A phenylalanine on one strand of the target, a bacterial VOC domain-containing protein, sits at the centre of this binding site, flanked by hydrophobic side chains and polar loops.

Target sequence: MILEQPEVGTGECHQEHSVIKGFQGIIISTDDLTRLLPFYKDTLGLGTQMESNGFVVLGGGQIALGLHSQVRGKSRDPNRVIVNLNVDDCQAEYERLSGMGVEFIRKPSKEAPDLKIATFLDPDGNTLQLFEWV

Starting minibinder: RELTATENEGVFRGRINGAAVTVVLERRDGVIDAKIYASAPVSEAELDQFQWEAFREFARANQ

Predicted complex (target, then binder):
């Protein structure tokens, strides 16, 4: 049995109000897709779902890379948005990525009793983290 | 917004601020290749969101 909630609000006269229904994903903007795409696709190994000229959907559909002419060069404030990626083994993934030359600014360490993290940069200097829930 | 699709090909059409926008999609080896066309200038951010919507609708239609 599938239960669906009615969309009708009480007392509405003209139209139904919408609410935020969930998280679609993020667009990481760059001025050079040839710099970012190999990193996300090949180095991180995030599966690619859709490719077009100037836009790529990857990571199961929740991360996109966008070529945007108003963006220039490296991130000016890499800690404004931090992308967290789930992994099964933070230490093993750190060693793999570090061995491929990925720049880590925080080596694997416990952030909480049930959480190990490591922090790294993409080629544009955007901040990402490996998240292992233990 | 309107998707016309078979298993491996799709055309997603709509309008952004009066411009007609079309995404042509082709499924190859588990990856969707897409091309986007607009009848008039549309911001890059709006084209990105339109392509993302086209992807989600095309992927959903084949489940």
């Amino acid at each position: 049995m599938i239960l669906e909630q009615p969309e009708v609000g009480t007392g509405e006269c003209h139209q139904e109000h919408s609410v935020i229904k969930g998280f679609q994903g993020i667009i990481i903007s760059t001025d050079d897709l040839t710099r970012l795409l190999p990193f996300y696709k090949d180095t991180l190994g995030l599966g690619t779902q859709m490719e077009s000229n100037g836009f790529v959907v990857l990571g199961g559909g929740q991360i996109a890379l966008g070529l945007h002419s108003q963006v220039r060069g490296k991130s000016r404030d890499p800690n404004r948005v931090i992308v967290n990626l789930n992994v099964d083994d933070c230490q093993a993934e750190y060693e793999r990525l570090s061995g491929m030359g990925v720049e880590f600014i925080r080596k694997p360490s416990k952030e909480a009793p049930d959480l190990k993290i490591a922090t790294f940069l993409d080629p544009d200097g955007n901040t990402l983290q490996l998240f292992e829930w233990v | 917004r309107e998707l016309t699709a078979t298993e491996n090909e799709g055309v997603f059409r709509g309008r952004i601020n009066g411009a007609a926008v079309t995404v042509v999609l082709e499924r190859r080896d588990g990856v969707i290749d897409a091309k986007i066309y607009a009848s008039a200038p549309v911001s890059e951010a709006e084209l990105d969101q339109f392509q993302w919507e086209a992807f989600r609708e095309f992927a959903r239609a084949n489940q």

The binder pairs its fourth strand with the target's strand at Gln49 to Glu51 and lays its helix across the target's Phe55. Each mutant is compared with the parent, the best design so far. Mutated residues always belong to the binder, and their contact partners to the target. Nothing here is measured: all structures and binding effects are computed.

What happens with p.Glu9Arg and p.Asp48Asn? Glu9, on the second strand, has no lasting contact. Helix residue Asp48 touches target Phe55 and His68 and hydrogen-bonds to the latter.

Result: The mutant is expected to be a stronger binder and becomes the parent. Asn48 stays against Phe55 and now bonds to the Leu67 backbone, which may suit a neutral amide able to donate hydrogen bonds. Arg9 makes no lasting contact, though its charge could matter. Binder Arg56 reaches Gln24, while binder Trp52 loses its bond to the Gly61 backbone.

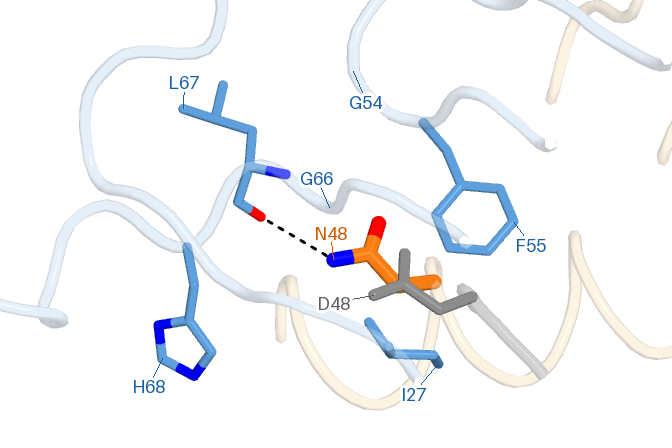
Position 48 in p.Asp48Asn, with the old side chain gray, the new one orange, and target residues including Phe55, Leu67 and His68 blue. In every panel, a dashed line is a polar contact in that particular model; the text goes by what most predictions agree on, which may be fewer bonds.

How does p.Asp33Thr with p.Asn48Leu fare? Asp33, on the pairing strand, only grazes Glu51; Asn48 contacts Phe55 and the Leu67 backbone.

Result: The predicted effect is negative. Thr33 still only grazes Glu51, and binder Ala34 loses Met50. Leu48 rests against Ile27, Phe55 and Gly66, but its side chain cannot hydrogen-bond, which may outweigh that packing.

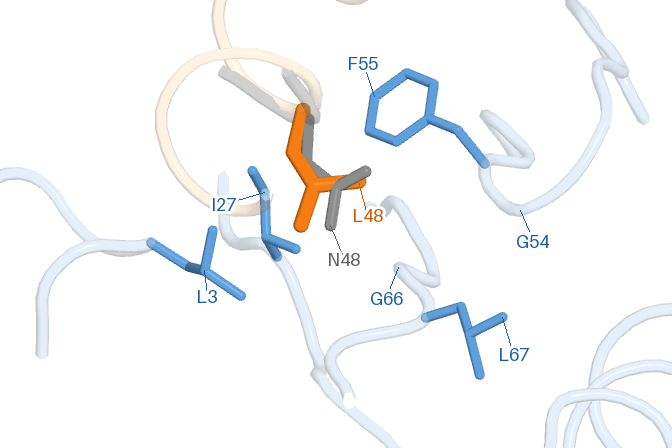
p.Asn48Leu beside target Ile27, Phe55, Gly66 and Leu67.

What do p.Leu25Arg and p.Glu44Asp do? Leu25, on the third strand, brushes Met50. Glu44, early in the helix, lies against His68 and Ser69, bonding to the serine's side chain and backbone.

Result: By the model, this mutant is far less likely to bind. Asp44 keeps those interactions and adds Leu67, while Arg25 has no stable partner. The contacts do not explain so large a drop.

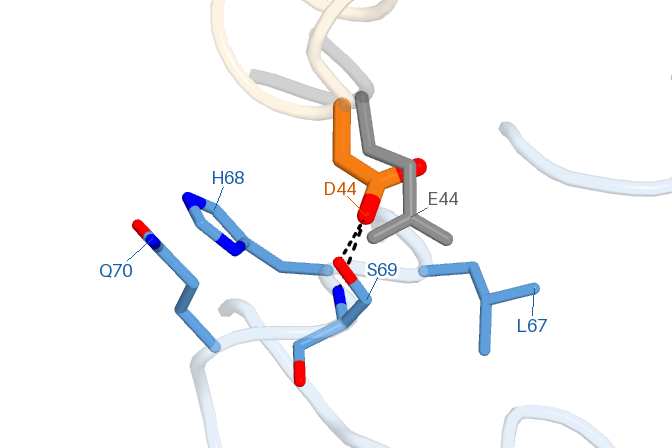
p.Glu44Asp at the target's Leu67 to Gln70.

What about p.Ile32Met with p.Glu44Ser? Ile32 pairs its backbone with Gln49 and Glu51 and leans on Met50; Glu44 holds His68 and Ser69.

Result: A weaker binder is expected. Met32 preserves the strand contacts. Ser44 still bonds to Ser69 but packs only against His68, which binder Ala45 now also touches. Reduced packing or methionine's greater flexibility could be responsible.

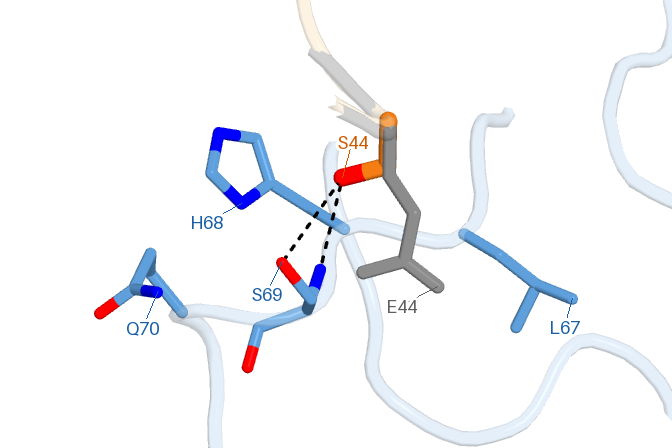
p.Glu44Ser near target His68 and Ser69.

What follows from p.Ile32Glu and p.Trp52Phe? Ile32 sits against Met50, while Trp52, in mid-helix, covers Gly25, Ile26, Ile27, Phe55 and Ala64.

Result: The predicted effect is strongly negative, and the binder cannot be placed reliably. Phenylalanine keeps an aromatic ring, so the likelier cause is glutamate's charge against hydrophobic Met50.

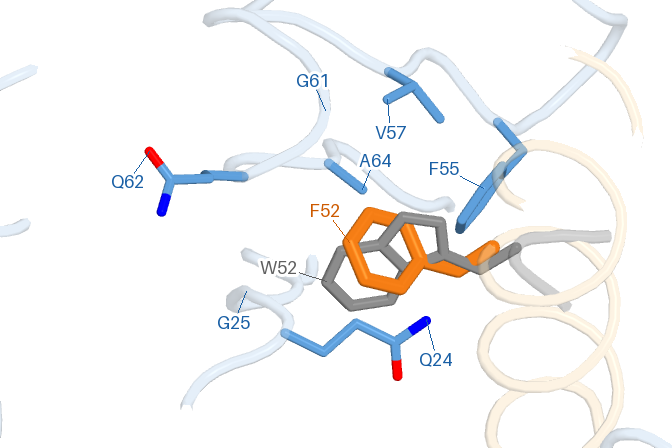
p.Trp52Phe among target Gly25, Phe55, Val57 and Ala64.

How do p.Asp33Arg, p.Glu44Val and p.Ala45Thr combine? Asp33 skims Glu51, Glu44 bonds to Ser69, and its helix neighbour Ala45 skims His68.

Result: This is expected to be a much weaker binder. Arg33 forms a salt bridge with Glu51 and Thr45 bonds to His68, but Val44 retains only His68 packing. The lost hydrogen bonds to Ser69 may matter more than the gains.

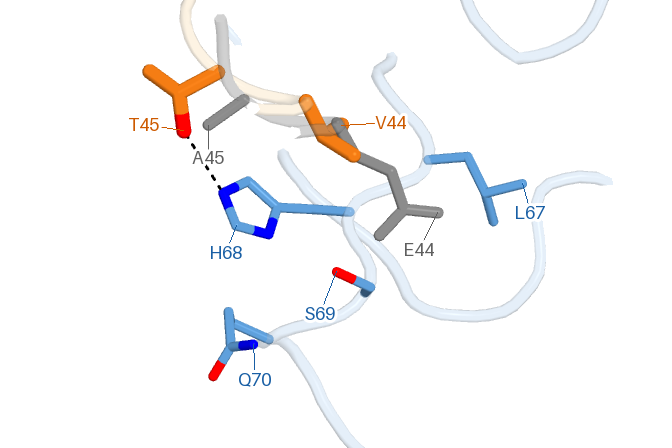
p.Glu44Val and p.Ala45Thr facing target His68 and Ser69.

What comes of p.Glu44Gln, p.Trp52Leu and p.Phe55Leu? Glu44 holds His68 and Ser69, and Trp52 spans the patch around Ile27. The binder's own Phe55, further along the helix, meets Gln49, Met50, Val57 and Gly61.

Result: The mutant is less likely to bind, by the model. Gln44 touches only Leu67, Leu52 only target Phe55, and Leu55 only Met50 and Val57. Binder Val31 gains Thr48, while binder Arg56 loses Gln24. The leucines probably cover too little of the surface the rings occupied.

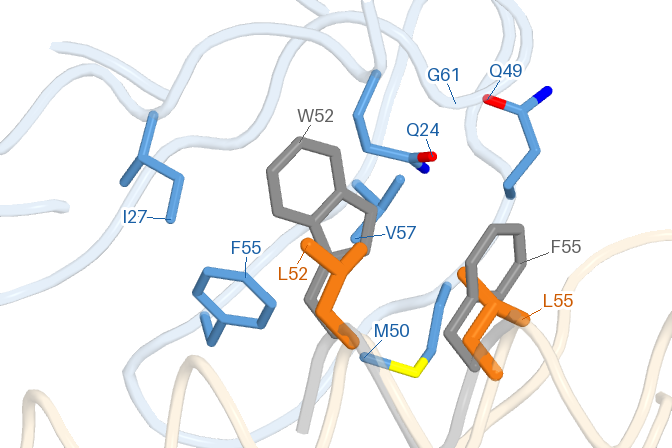
p.Trp52Leu and p.Phe55Leu over target Met50, Phe55 and Val57.

What is the effect of p.Ile32Tyr with p.Phe55Leu? Both old residues touch Gln49 and Met50, and binder Phe55 also reaches Val57 and Gly61.

Result: The predicted effect is large and negative. Tyr32 keeps the strand pairing, but Leu55 gives up Gln49 and Gly61. Elsewhere in the binder, Leu25 gains Met50 and Trp52 gains Val57, while Asn48 loses its Leu67 bond and Gln51 leaves target Phe55. The exchange of bulk may shift the helix.

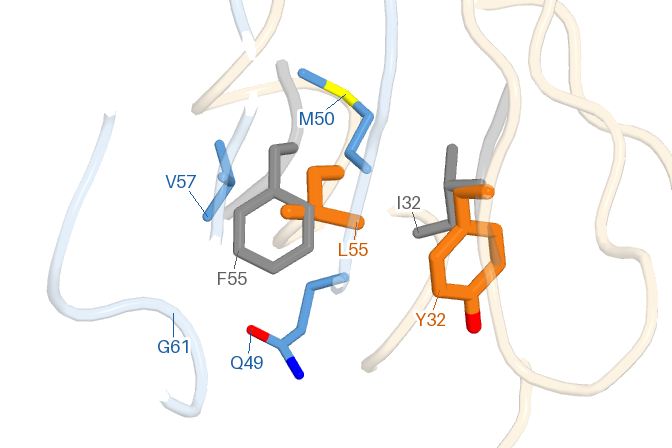
p.Phe55Leu and p.Ile32Tyr around target Gln49, Met50, Val57 and Gly61.

How does p.Glu44Val behave with p.Phe55Thr? Glu44 bonds to Ser69, and binder Phe55 lies on Met50 and Val57.

Result: Binding is far less likely, by the model, and no dependable complex emerges. Valine lacks hydrogen-bonding groups and threonine is much smaller than a ring, so separate anchors may fail together.

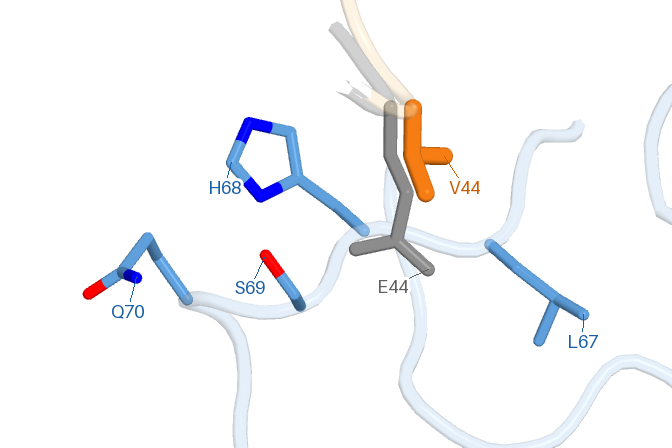
p.Glu44Val beside the target's Leu67 to Gln70.

What happens with p.Leu25Ile and p.Gln49Asp? Leu25 lightly touches Met50, and Gln49, in the binder's helix, lightly touches Ile27.

Result: The mutant is expected to be a far weaker binder, with its position unresolved. Such faint contacts explain little, although aspartate could destabilize the helix or sit poorly near hydrophobic Ile27.

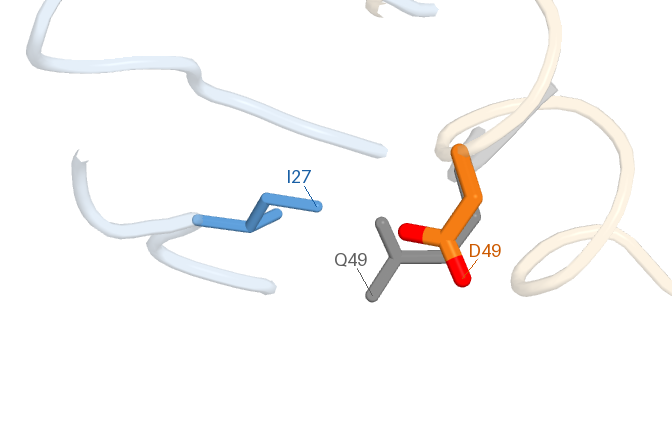
p.Gln49Asp next to target Ile27.

What do p.Ala34Thr and p.Phe55Met bring? Ala34, on the pairing strand, bonds to the Glu51 backbone and touches Met50, as binder Phe55 does from the helix.

Result: The predicted effect is sharply negative, leaving no trustworthy arrangement. Branched threonine may crowd Met50, or flexible methionine may substitute poorly for a flat ring.

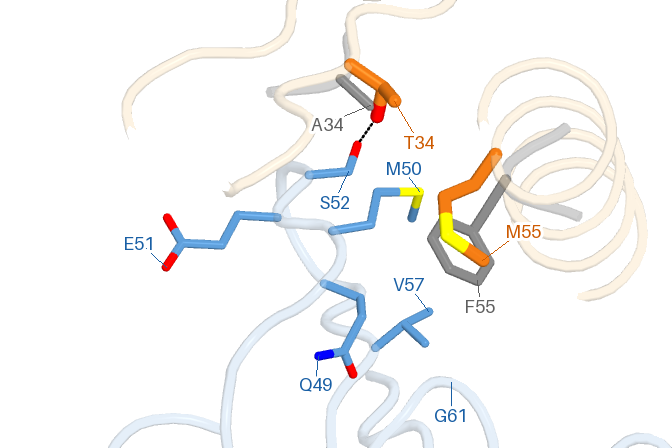
p.Ala34Thr and p.Phe55Met near target Met50, Glu51 and Val57.

How do p.Gln51Tyr and p.Trp52Asn fare? Helix residue Gln51 bonds to Ser52 and touches target Phe55; Trp52 covers the adjoining hydrophobic patch.

Result: A much weaker binder is expected, and its placement is uncertain. Small, polar asparagine probably leaves the patch uncovered, and tyrosine's bulk may add a cost.

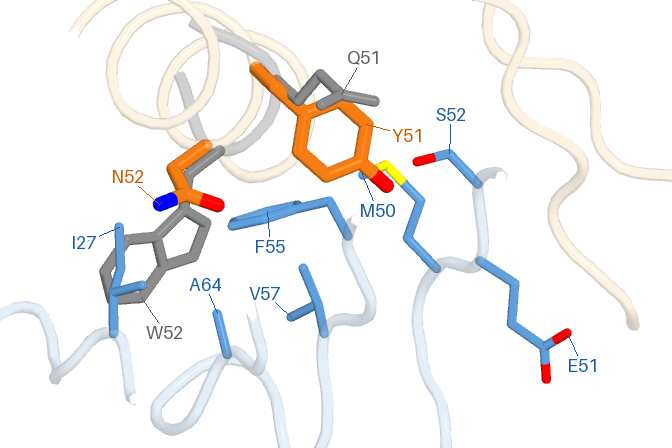
p.Trp52Asn and p.Gln51Tyr, overlaid on the parent's pose, near target Ile27, Ser52 and Phe55.

What about p.Val31Gln with p.Asn48Ile? Val31, on the pairing strand, skims Thr48 through Glu51; Asn48 touches Phe55 and bonds to the Leu67 backbone.

Result: The model makes this mutant much less likely to bind and offers no settled pose. Like leucine, isoleucine cannot supply the amide's hydrogen bond, though Gln31 may also contribute.

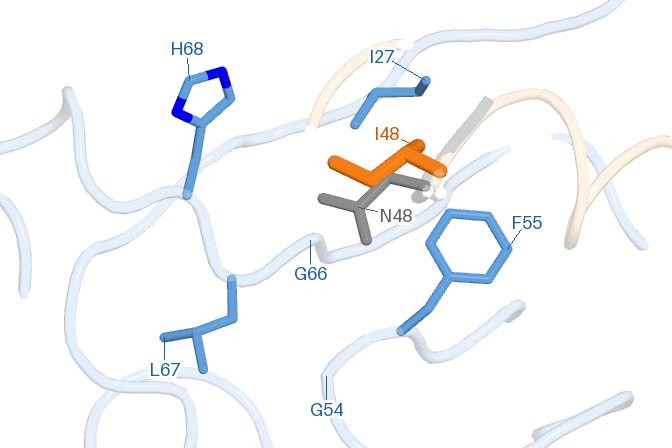
p.Asn48Ile beside target Phe55, Gly66 and Leu67.

What follows from p.Leu25Trp and p.Ala45Ile? Leu25 just reaches Met50, and Ala45 just reaches His68.

Result: The predicted effect is negative. Ile45 rests against His68, and the backbones of binder Ala34 and Ile36 gain bonds to Ser52 and Asn53, respectively. Trp25 finds no lasting partner. These contacts leave the decline unexplained; tryptophan may disturb the binder's own packing.

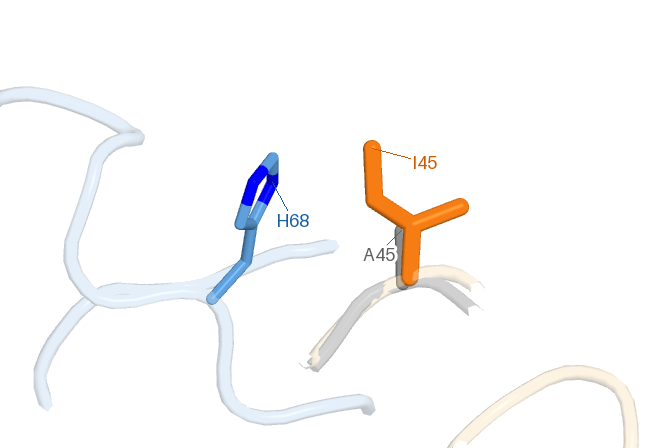
p.Ala45Ile beside target His68.

What do p.Arg56Gln and p.Ala59Arg do? Both lie late in the helix, where Arg56 leans on Gln24 and Ala59 has no regular contact.

Result: The mutant is more likely to bind, by the model, and becomes the parent. Gln56 adds a hydrogen bond to Gln24, and Arg59 reaches the Gly60 backbone. Binder Ala34 gains a bond to Ser52, while Trp52 loses Ile26. Polar groups reaching these loops plausibly secure the helix end, though neither mutation is tested alone.

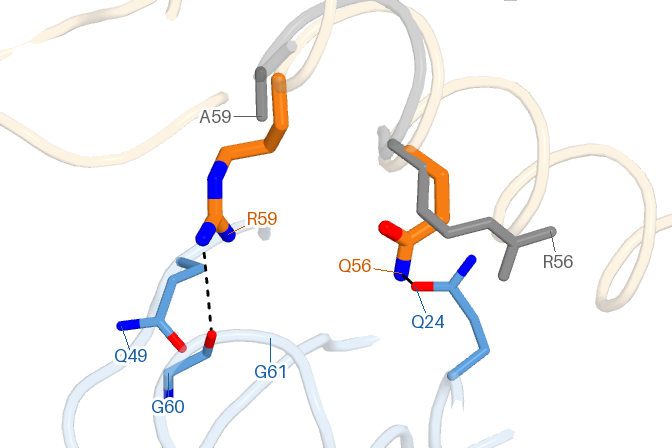
p.Arg56Gln and p.Ala59Arg near target Gln24 and Gly60.

How do p.Asp33Lys, p.Gln51Leu and p.Trp52Phe combine? Asp33 grazes Glu51, and binder Gln51 bonds to Ser52 and touches target Phe55. Trp52 now covers Gln24, Gly25, Ile27, Phe55, Val57, Gln62 and Ala64.

Result: The predicted effect is positive, and all three mutations carry forward. Lys33 forms a salt bridge with Glu51, replacing a like-charge pairing. Leu51 trades the hydrogen bond for packing against Met50, Ser52 and Phe55. Phe52 keeps Gly25, Ile27, Phe55, Val57 and Ala64, and binder Val31 settles against Glu51. Charge matching and hydrophobic fit may both help. Phenylalanine is evidently tolerated at 52, pointing to p.Ile32Glu as the earlier problem.

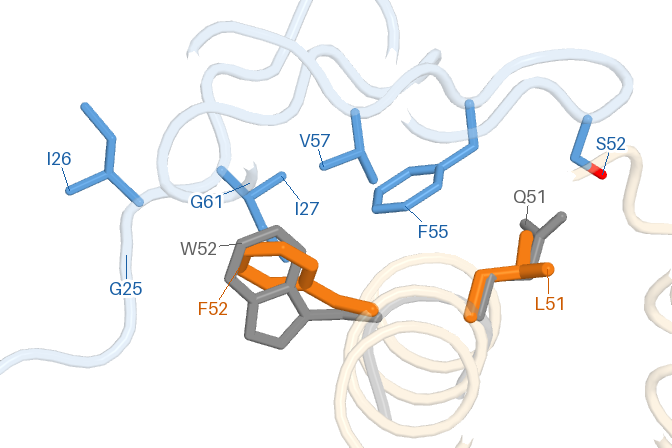
p.Trp52Phe and p.Gln51Leu against target Ile27, Ser52, Phe55 and Val57.

What comes of p.Val31Glu with p.Leu51Tyr? Val31 rests on Met50 and Glu51, and Leu51 on Met50, Ser52 and Phe55.

Result: This mutant is expected to be a much weaker binder. Tyr51 keeps leucine's partners and bonds to Ser52, but binder Ala34 loses its own bond there. Glu31 has no lasting contact. Repulsion from target Glu51, or crowding by tyrosine, could be the cause.

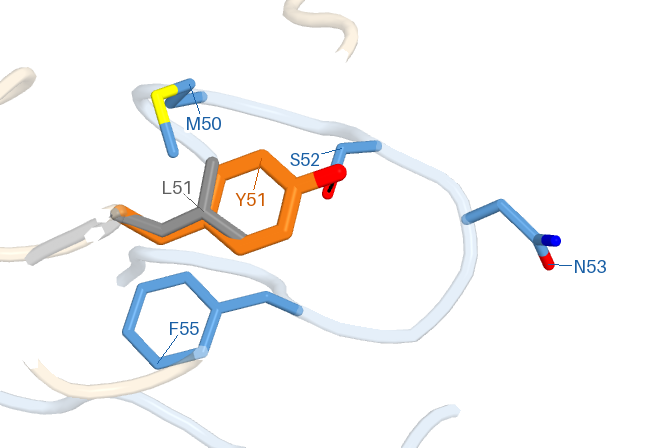
p.Leu51Tyr, with the parent overlaid on the mutant's pose, near target Met50, Ser52 and Phe55.

The best design carries p.Glu9Arg, p.Asp33Lys, p.Asp48Asn, p.Gln51Leu, p.Trp52Phe, p.Arg56Gln and p.Ala59Arg. It has a confidently modelled interface and is expected to be a much stronger binder than the starting design.

Final sequence: RELTATENRGVFRGRINGAAVTVVLERRDGVIKAKIYASAPVSEAELNQFLFEAFQEFRRANQ

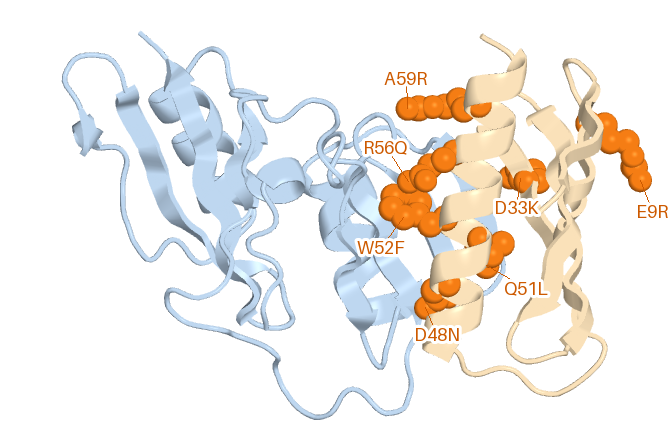
The final complex, with the target pale blue, the binder pale orange and side chains differing from the start as orange spheres.

The predictions favor a paired strand beside a hydrophobic helix face, with polar anchors at the edges. On the binder's strand, Val31, Ile32 and Ala34 surround target Met50, the backbones at 32 and 34 supply the pairing, and Lys33 meets target Glu51. On the helix, Leu51 and aromatic rings at 52 and 55 cover the target's Ile27, Met50, Phe55 and Val57. The favored anchors are Glu44 for target Ser69, Asn48 for the Leu67 backbone, Gln56 for Gln24 and Arg59 for the Gly60 backbone.

Because mutations come in groups, the warnings are inferences. In the binder, the predictions argue against acidic residues at 31, 32 or 49, hydrophobic ones at 48, tyrosine at 51, non-aromatic ones at 52 or 55, and replacing Leu25 or Glu44. Added contacts alone do not ensure a better prediction.